# Minibinder variants against ribonuclease VapC

Target, ribonuclease VapC from a Flavobacteriales bacterium: MNGERIVVDTSALVDYAKGVPEVAARIEGFEAHISIITEIEFLAWPGMSEERMPDAHAFLREFYSTGISDSIRDLAALLKRNHKLKLPDAIIAATARHLKAPLLTRDKGFNRIAEQVEVRLV

Starting binder: NSRRKIIFAIYFLFLEKLKPLRGKLKNAEEVKEEIEKILKELEKKFSEQTARVIRFFLDNLIEELEEEEQ

Predicted starting complex, target first:
């Protein structure tokens, strides 16, 4: 039952937080990971009031959080340079590659790196 | 992992309880009242962590309904 890992990016995490059952089904059975970048972007989302912060943190605690290790930093720099990714996307993609896990996202722009990371679109 | 699945399943069940009321509930205030009843039940039956995550889902629903009214 300990399944393979999956990395959930900010766009997919927002859909999950909205309760979209199809997104939840795509994550079910996996060990779900998020980058620290995704956590930051999620907490910065419009409508995230101070009153909601404790619940938002509780929600994020249900995922495995991955920081920016030396390996992820180096991978992100390579991906950003070679594929013209914005910095947040490069770090998220590098996280997925570092964990040897597919990346779940709504952003078709990640198809640029499909040879580097298994991209799953929602 | 298993806790996350359980929490989402509980939220989905509450969402299904609210679905027949959406046609009868004409504004976010009426939905908030039903959600508050749900939250009171949650606090009696589940851990604080579980209740906070379900409240987070329900608050997101309220915010979407308020945006639709604008």
């Amino acid at each position: 039952m300990n399944g393979e890992r999956i990395v959930v990016d900010t766009s997919a995490l927002v859909d999950y937080a909205k309760g979209v059952p199809e997104v939840a089904a795509r994550i079910e059975g996996f060990e779900a990971h998020i980058s620290i970048i995704t956590e930051i972007e999620f907490l910065a989302w419009p409508g995230m009031s101070e009153e909601r912060m404790p619940d938002a943190h509780a929600f994020l605690r249900e995922f495995y959080s991955t920081g920016i290790s030396d390996s992820i930093r180096d991978l992100a720099a390579l991906l950003k340079r070679n594929h013209k990714l914005k910095l947040p996307d490069a770090i998220i993609a590098a996280t997925a590659r570092h964990l040897k896990a597919p990346l779940l996202t709504r952003d078709k722009g990640f198809n640029r790196i499909a040879e580097q990371v298994e991209v799953r679109l929602v | 992992n298993s806790r996350r699945k359980i929490i989402f399943a509980i939220y989905f069940l509450f969402l299904e309880k609210l679905k027949p009321l959406r046609g009868k509930l004409k504004n976010a205030e009426e939905v908030k009242e039903e959600i508050e009843k749900i939250l009171k039940e949650l606090e009696k039956k589940f851990s604080e962590q579980t209740a906070r995550v379900i409240r987070f889902f329900l608050d997101n629903l309220i915010e979407e309904l308020e945006e639709e009214e604008q």

All structures and binding effects described here were computed rather than measured.

## R52L

The R52L variant was predicted to be a worse binder than the starting design, which served as the current lead. Binder R52, in helix 3, had packed against target D55 and A58 and formed a salt bridge with D55. Leucine kept only the A58 contact, so losing the charge pair probably explained the drop.

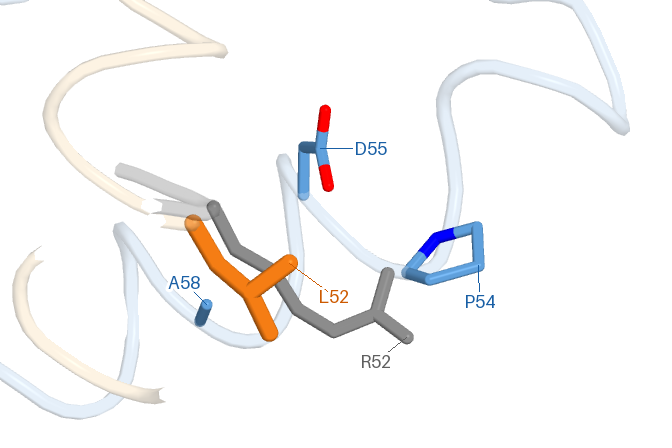
R52L near target P54, D55 and A58, with the old side chain gray, the new one orange and target residues blue. These views use one predicted model apiece and draw its polar contacts as dashes; the discussion ignores those that don't recur across predictions.

## K5Q/Q49V/F56W

The K5Q/Q49V/F56W variant's predicted engagement with the target faded sharply. No reliable complex emerged. In the current lead, binder K5 lay against target E28, binder Q49 hydrogen-bonded to target E62 and the A58 backbone, and binder F56 nestled among target F42, M48, R52, D55, A56 and F59. Valine cannot make those side-chain hydrogen bonds and tryptophan may have been too bulky, but the effects could not be separated.

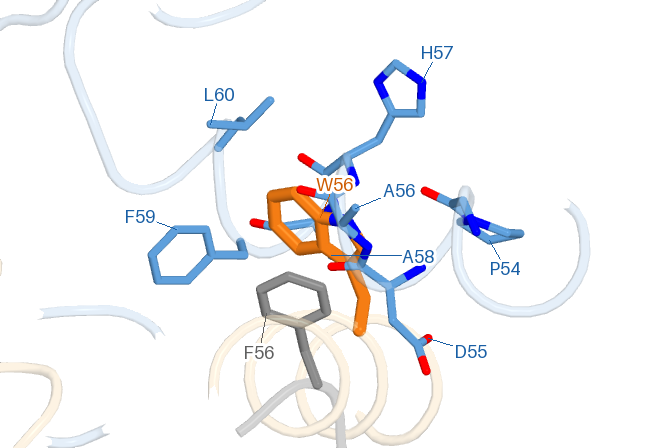
F56W near target D55, A56, A58 and F59, with the variant laid onto the earlier design's pose.

## R3Q/K5E/F8Y

With R3Q/K5E/F8Y introduced in helix 1, predicted affinity fell steeply. The binder's placement became uncertain. The mutations removed binder R3's salt bridge with target E62, put an acid near target E28 and added a hydroxyl to the ring resting on target G19 and A24. Shedding positive charge beside acidic residues may have hurt, though no single cause was established.

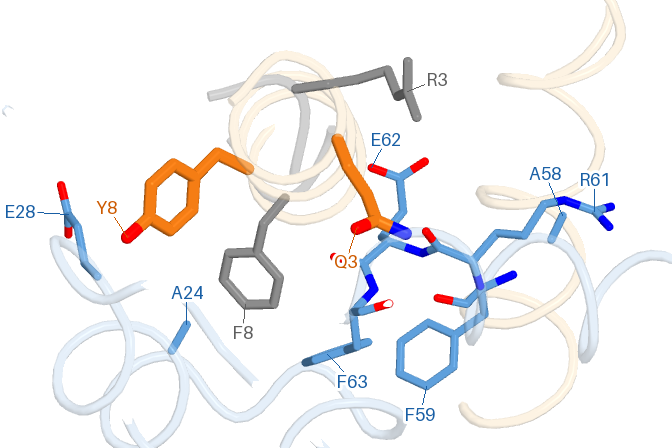
F8Y and R3Q near target A24, E28 and E62, with the variant laid onto the earlier design's pose.

## Y11A/R55F/E63D

For Y11A/R55F/E63D, modelled binding deteriorated versus the current lead. Binder Y11 had touched target G19, while binder R55 and E63 had formed salt bridges with target D55 and R52, respectively. Phenylalanine offers an acid no charge partner, which may have mattered, but the new pose was too uncertain to interpret.

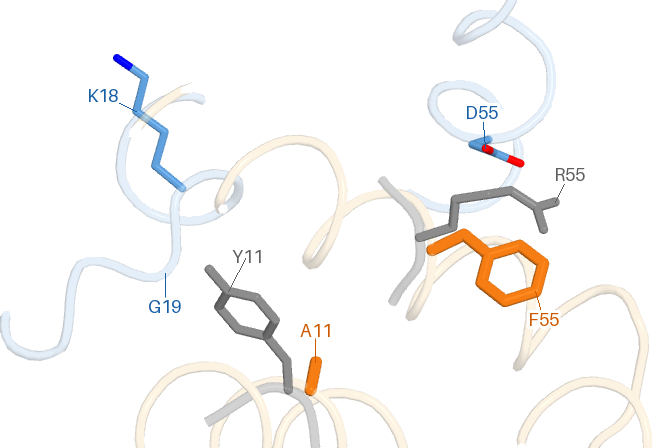
R55F and Y11A near target K18, G19 and D55.

## N1D/K5W/F8V

The N1D/K5W/F8V variant was predicted to be a far worse binder than the current lead. It found no dependable binding position. Binder N1 had only grazed target F30 and E31, whereas binder K5 and F8 had packed against the target. Valine may have been too short to replace the ring over target G19 and A24, although the added acid or tryptophan could also have contributed.

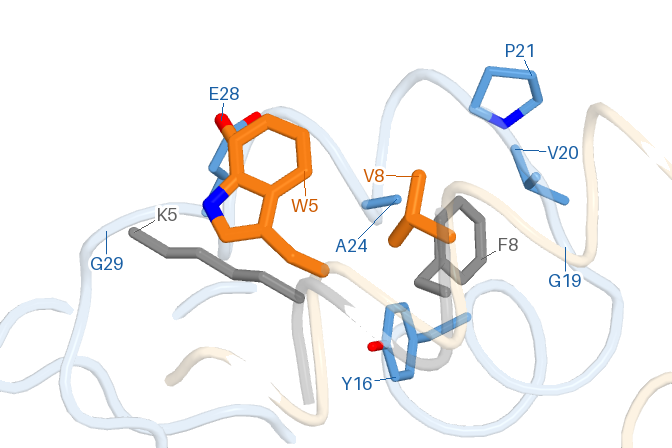
F8V and K5W near target G19, A24 and E28.

## V53K

The V53K variant's computed engagement with the target weakened greatly. Binder V53, in helix 3, had sat against target A58 and F59, and with lysine the complex could not be modelled reliably. A long, charged side chain probably fitted poorly on this nonpolar patch, where burying its charge would be costly.

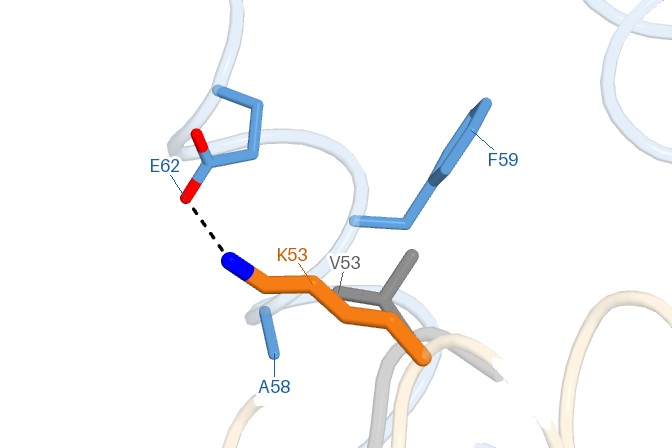
V53K near target A58, F59 and E62.

## I7F/R55N/D59E

With I7F/R55N/D59E introduced, predicted affinity fell. Binder F7 packed against target E62 as isoleucine had. Binder N55 replaced the salt bridge to target D55 with a hydrogen bond, and binder E59 brushed target R52 where aspartate had sat near the like-charged target D55. The lost charge pair may have outweighed any relief from repulsion.

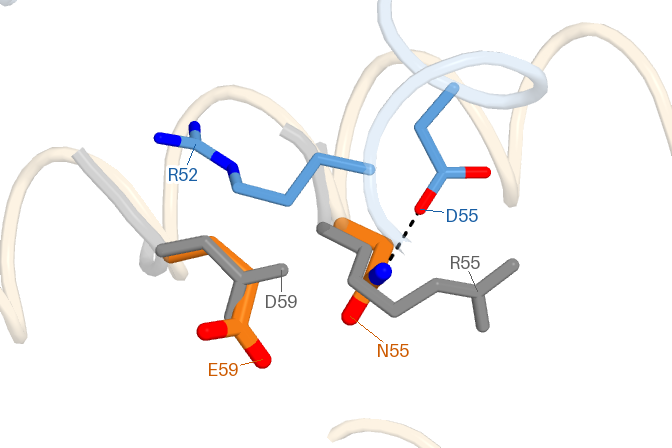
D59E and R55N near target R52 and D55.

## N1I/R55Y

For N1I/R55Y, modelled binding deteriorated severely. No trustworthy pose was obtained. Isoleucine made the binder's lightly engaged N-terminus nonpolar, and tyrosine removed the charge that had paired with target D55. Every variant replacing binder R55 had fared worse, suggesting that the arginine mattered, though each carried other mutations.

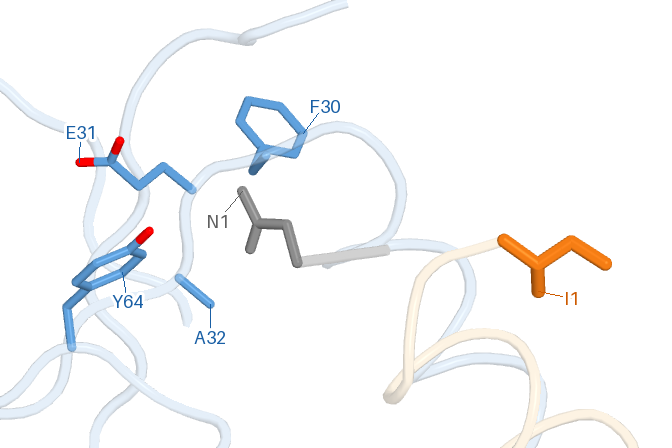
N1I near target F30, E31, A32 and Y64, with the variant laid onto the earlier design's pose.

## R3H

The R3H variant was predicted to be a better binder than the current lead, and replaced it. Histidine still packed against target E62 but made a hydrogen bond in place of the salt bridge. Binder N1 gained a hydrogen bond to the target A32 backbone and packing against target Y64, and the binder R4 backbone bonded to target E62. Binder Y11 lost touch with target G19. The shorter side chain may have let the start of helix 1 settle closer.

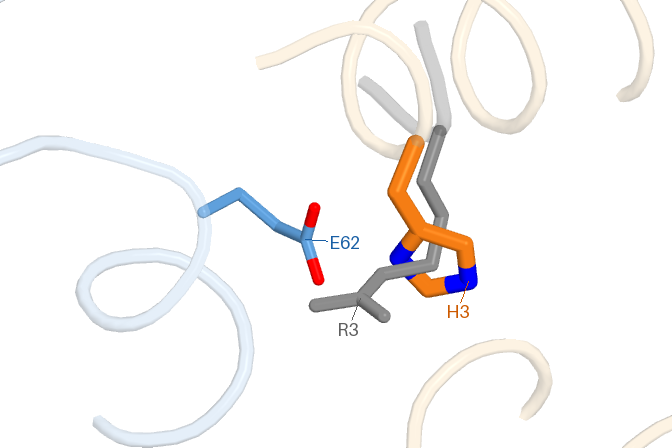
R3H beside target E62.

## F8Y/E64N

The F8Y/E64N variant's predicted engagement with the target faded. Binder Y8 kept the phenylalanine's contacts with target Y16 and A24 but lost G19, and binder N64 gave up glutamate's packing against target K18. Binder N1 also let go of target A32 and Y64, and binder R4 of target Y16. Removing the acid beside the target lysine may have loosened the fit, but that mutation was not tested alone.

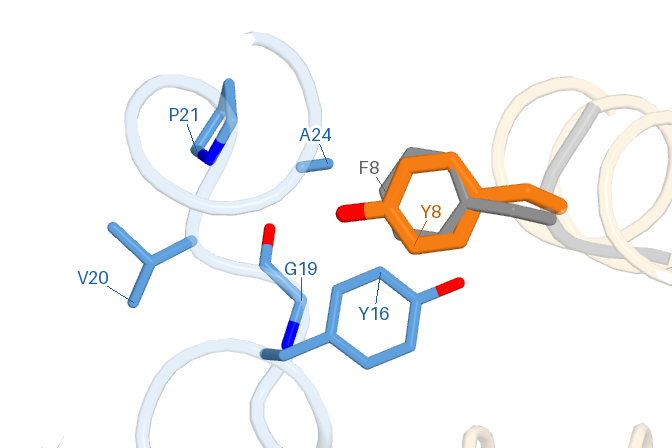
F8Y near target Y16, G19 and A24.

## F8Y/A9R

With F8Y/A9R introduced, predicted affinity rose, and this variant became the current lead. Here binder Y8 retained packing against target Y16, G19 and A24 and added a hydrogen bond to the G19 backbone. Binder R9, like the alanine before it, made no lasting target contact. The new bond plausibly helped, but F8Y's differing outcomes showed that the accompanying mutations mattered.

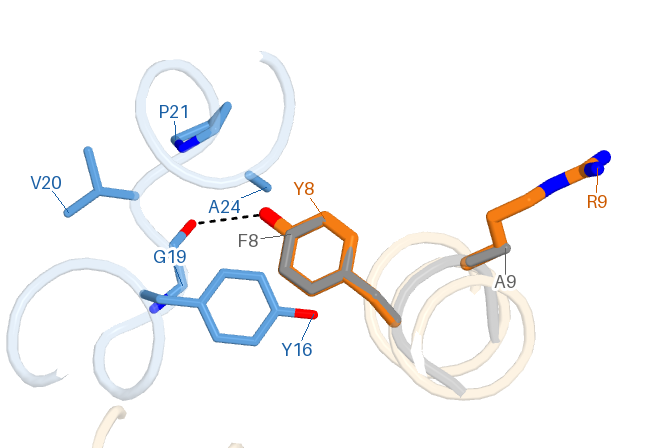
F8Y and A9R, with target Y16, G19 and A24 drawn.

## Q49D/D59N/E64I

For Q49D/D59N/E64I, modelled binding deteriorated greatly. The pose was unresolved. Binder Q49 had hydrogen-bonded to target R61, E62 and the A58 backbone, a role poorly suited to a shorter acid. D59N neutralized a charge near target D55, while E64I removed the acid beside target K18. Their individual shares were unclear.

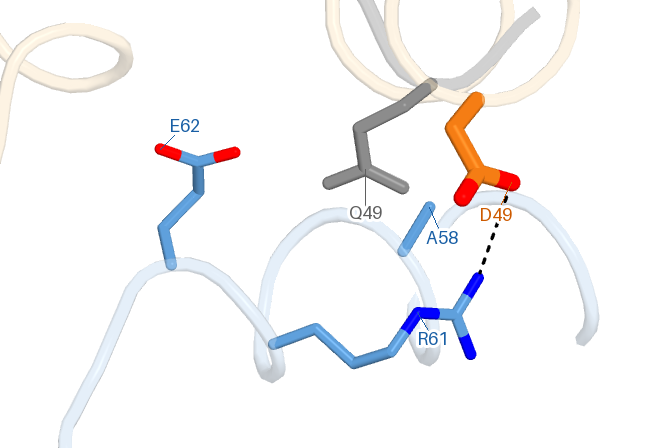
Q49D near target A58, R61 and E62.

## R52L

The R52L variant of the current lead was predicted to be a far worse binder. Leucine again touched only target A58, giving up packing against target P54 and D55 and the salt bridge with D55. Binder R55 also lost its packing against target D55, and binder N1 its hydrogen bonds to the target A32 and E62 backbones. Losses in both backgrounds suggested that this arginine helped anchor the binder.

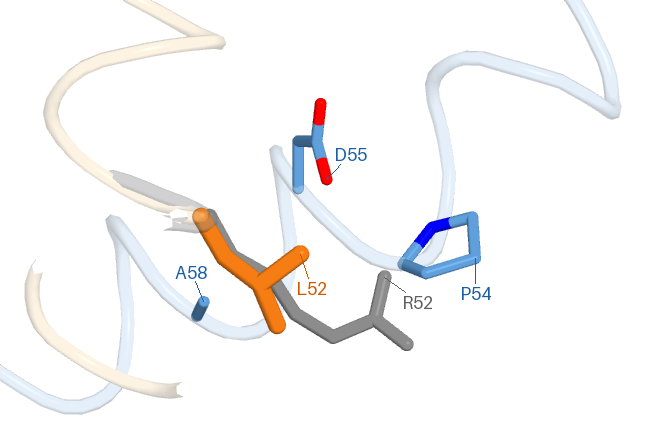
R52L near target P54, D55 and A58.

## Q49D

The Q49D variant's computed engagement with the target faded sharply. Aspartate formed a salt bridge with target R61, and binder Y11 regained contact with target G19. However, glutamine's packing on target A58 and its hydrogen bonds to target E62 and the A58 backbone disappeared. Its reach and hydrogen-bond-donating amide were apparently worth more than the new charge pair.

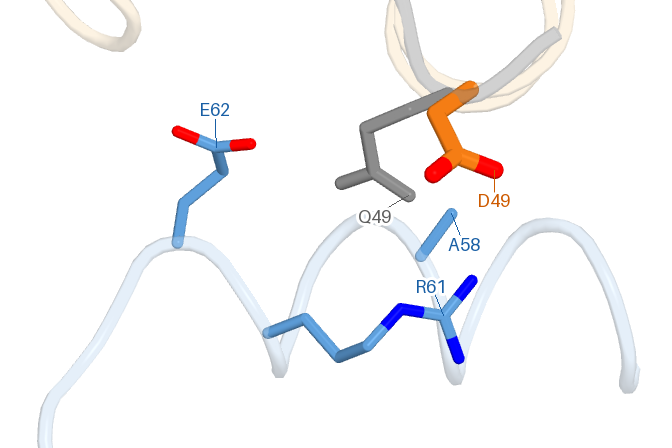
Q49D near target A58, R61 and E62.

## R4K/F56W

With R4K/F56W introduced, predicted affinity fell steeply. No convincing complex formed. Binder R4 had packed against target Y16, E62 and F63 and hydrogen-bonded to the target F30 backbone. Lysine keeps the charge but lacks arginine's flat, versatile bonding group, and tryptophan may have overfilled binder F56's pocket. Either could have been responsible.

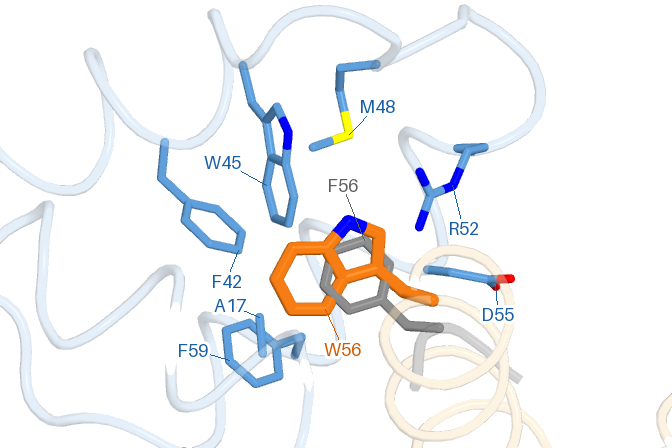
F56W near target F42, M48, R52 and F59, with the variant laid onto the earlier design's pose.

## N1H/E63R

For N1H/E63R, modelled binding held about steady, and the current lead was retained. Binder H1 traded asparagine's hydrogen bonds to the target backbone for packing against target E62, F63 and Y64. Binder R63 packed against target R52, replacing a salt bridge with a like-charge encounter. Either both positions were tolerant or the changes offset each other.

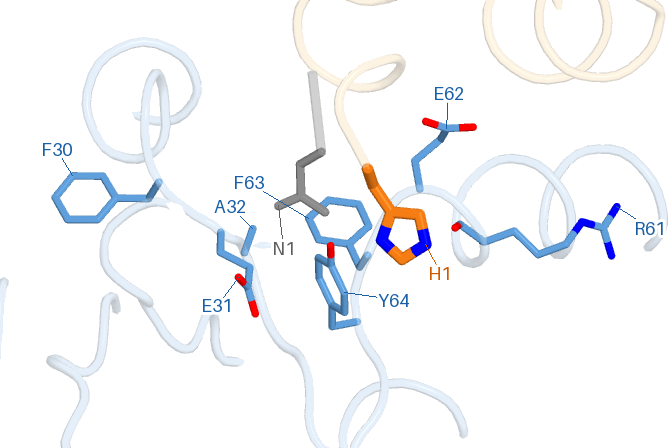
N1H near target A32, E62, F63 and Y64.

## K5D/F46Y/D59N

The K5D/F46Y/D59N variant was predicted to be a better binder and became the current lead. Binder D5 stayed against target E28 and added a hydrogen bond to the target G29 backbone, so this position evidently did not require a positive charge. Binder N59 removed the like-charge pairing with target D55 and grazed target R52. Position 46, in binder helix 2, made no steady target contact before or after.

Binder N1 and R4 gained hydrogen bonds to the backbones of target F30 and I27, respectively, while binder R52 and F56 lost some packing. The added bonds and reduced repulsion may both have helped.

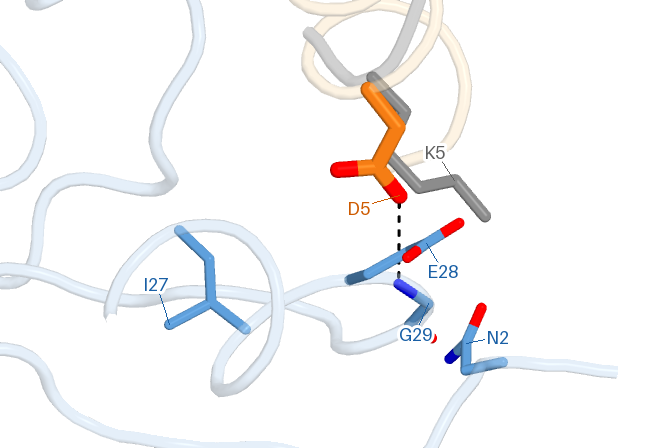
K5D near target I27, E28 and G29.

## F12L/L39A/E63D

The F12L/L39A/E63D variant's predicted engagement with the target strengthened, making it the current lead. Binder D63 preserved glutamate's salt bridge with target R52. Binder positions 12 and 39 had no steady target contact before or after, and binder R55 lost its packing against target D55. The contacts did not explain the gain.

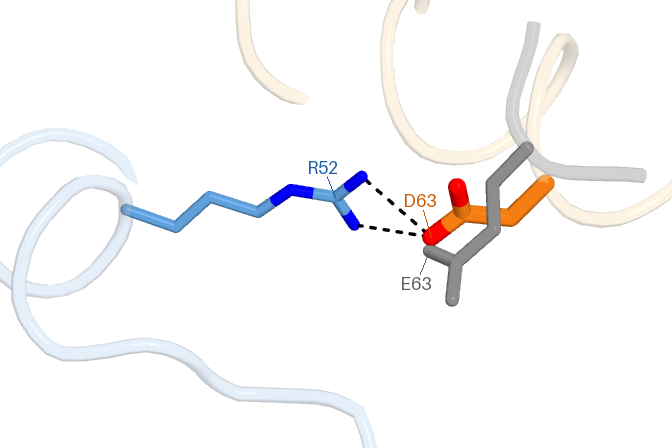
E63D beside target R52.

## Final design

The best design carried R3H/K5D/F8Y/A9R/F12L/L39A/F46Y/D59N/E63D. It was predicted to bind far better than the starting design, with a well-defined interface in which binder R9 also formed a salt bridge with target E28.

Final binder: NSHRDIIYRIYLLFLEKLKPLRGKLKNAEEVKEEIEKIAKELEKKYSEQTARVIRFFLNNLIDELEEEEQ

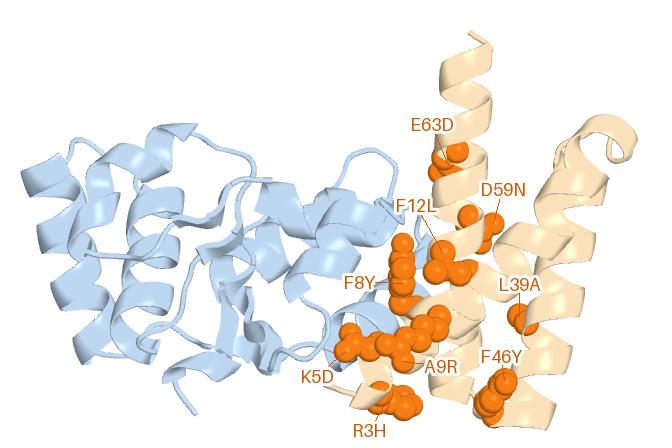
The final complex, with the target pale blue, the binder pale orange and side chains that differ from the start as orange spheres.

## What the target wants from a binder

The predictions favored a nonpolar core on binder helix 3: compact V53 against target A58 and F59, F56 in the pocket lined by target F42, M48 and F59, and F57 against target Y16, A17 and F59. Around it, they favored binder R52 and R55 paired with target D55, and Q49 hydrogen-bonded to target A58, R61 and E62. The best design also placed neutral binder N59, polar N60 and acidic D63 near target R52, and binder E64 beside target K18.

At the binder's N-terminus and helix 1, the predictions favored hydrogen bonding: H3 to target E62, and N1, R4, D5 and Y8 to exposed target backbone. Of the retained mutations, only R3H was tested alone.

The clearest changes to avoid were charge at binder position 53, leucine at 52 and aspartate at 49. Tryptophan at 56, lysine at 4, valine at 8 and replacements of R55 or E64 were also disfavored, though only in combination with other mutations.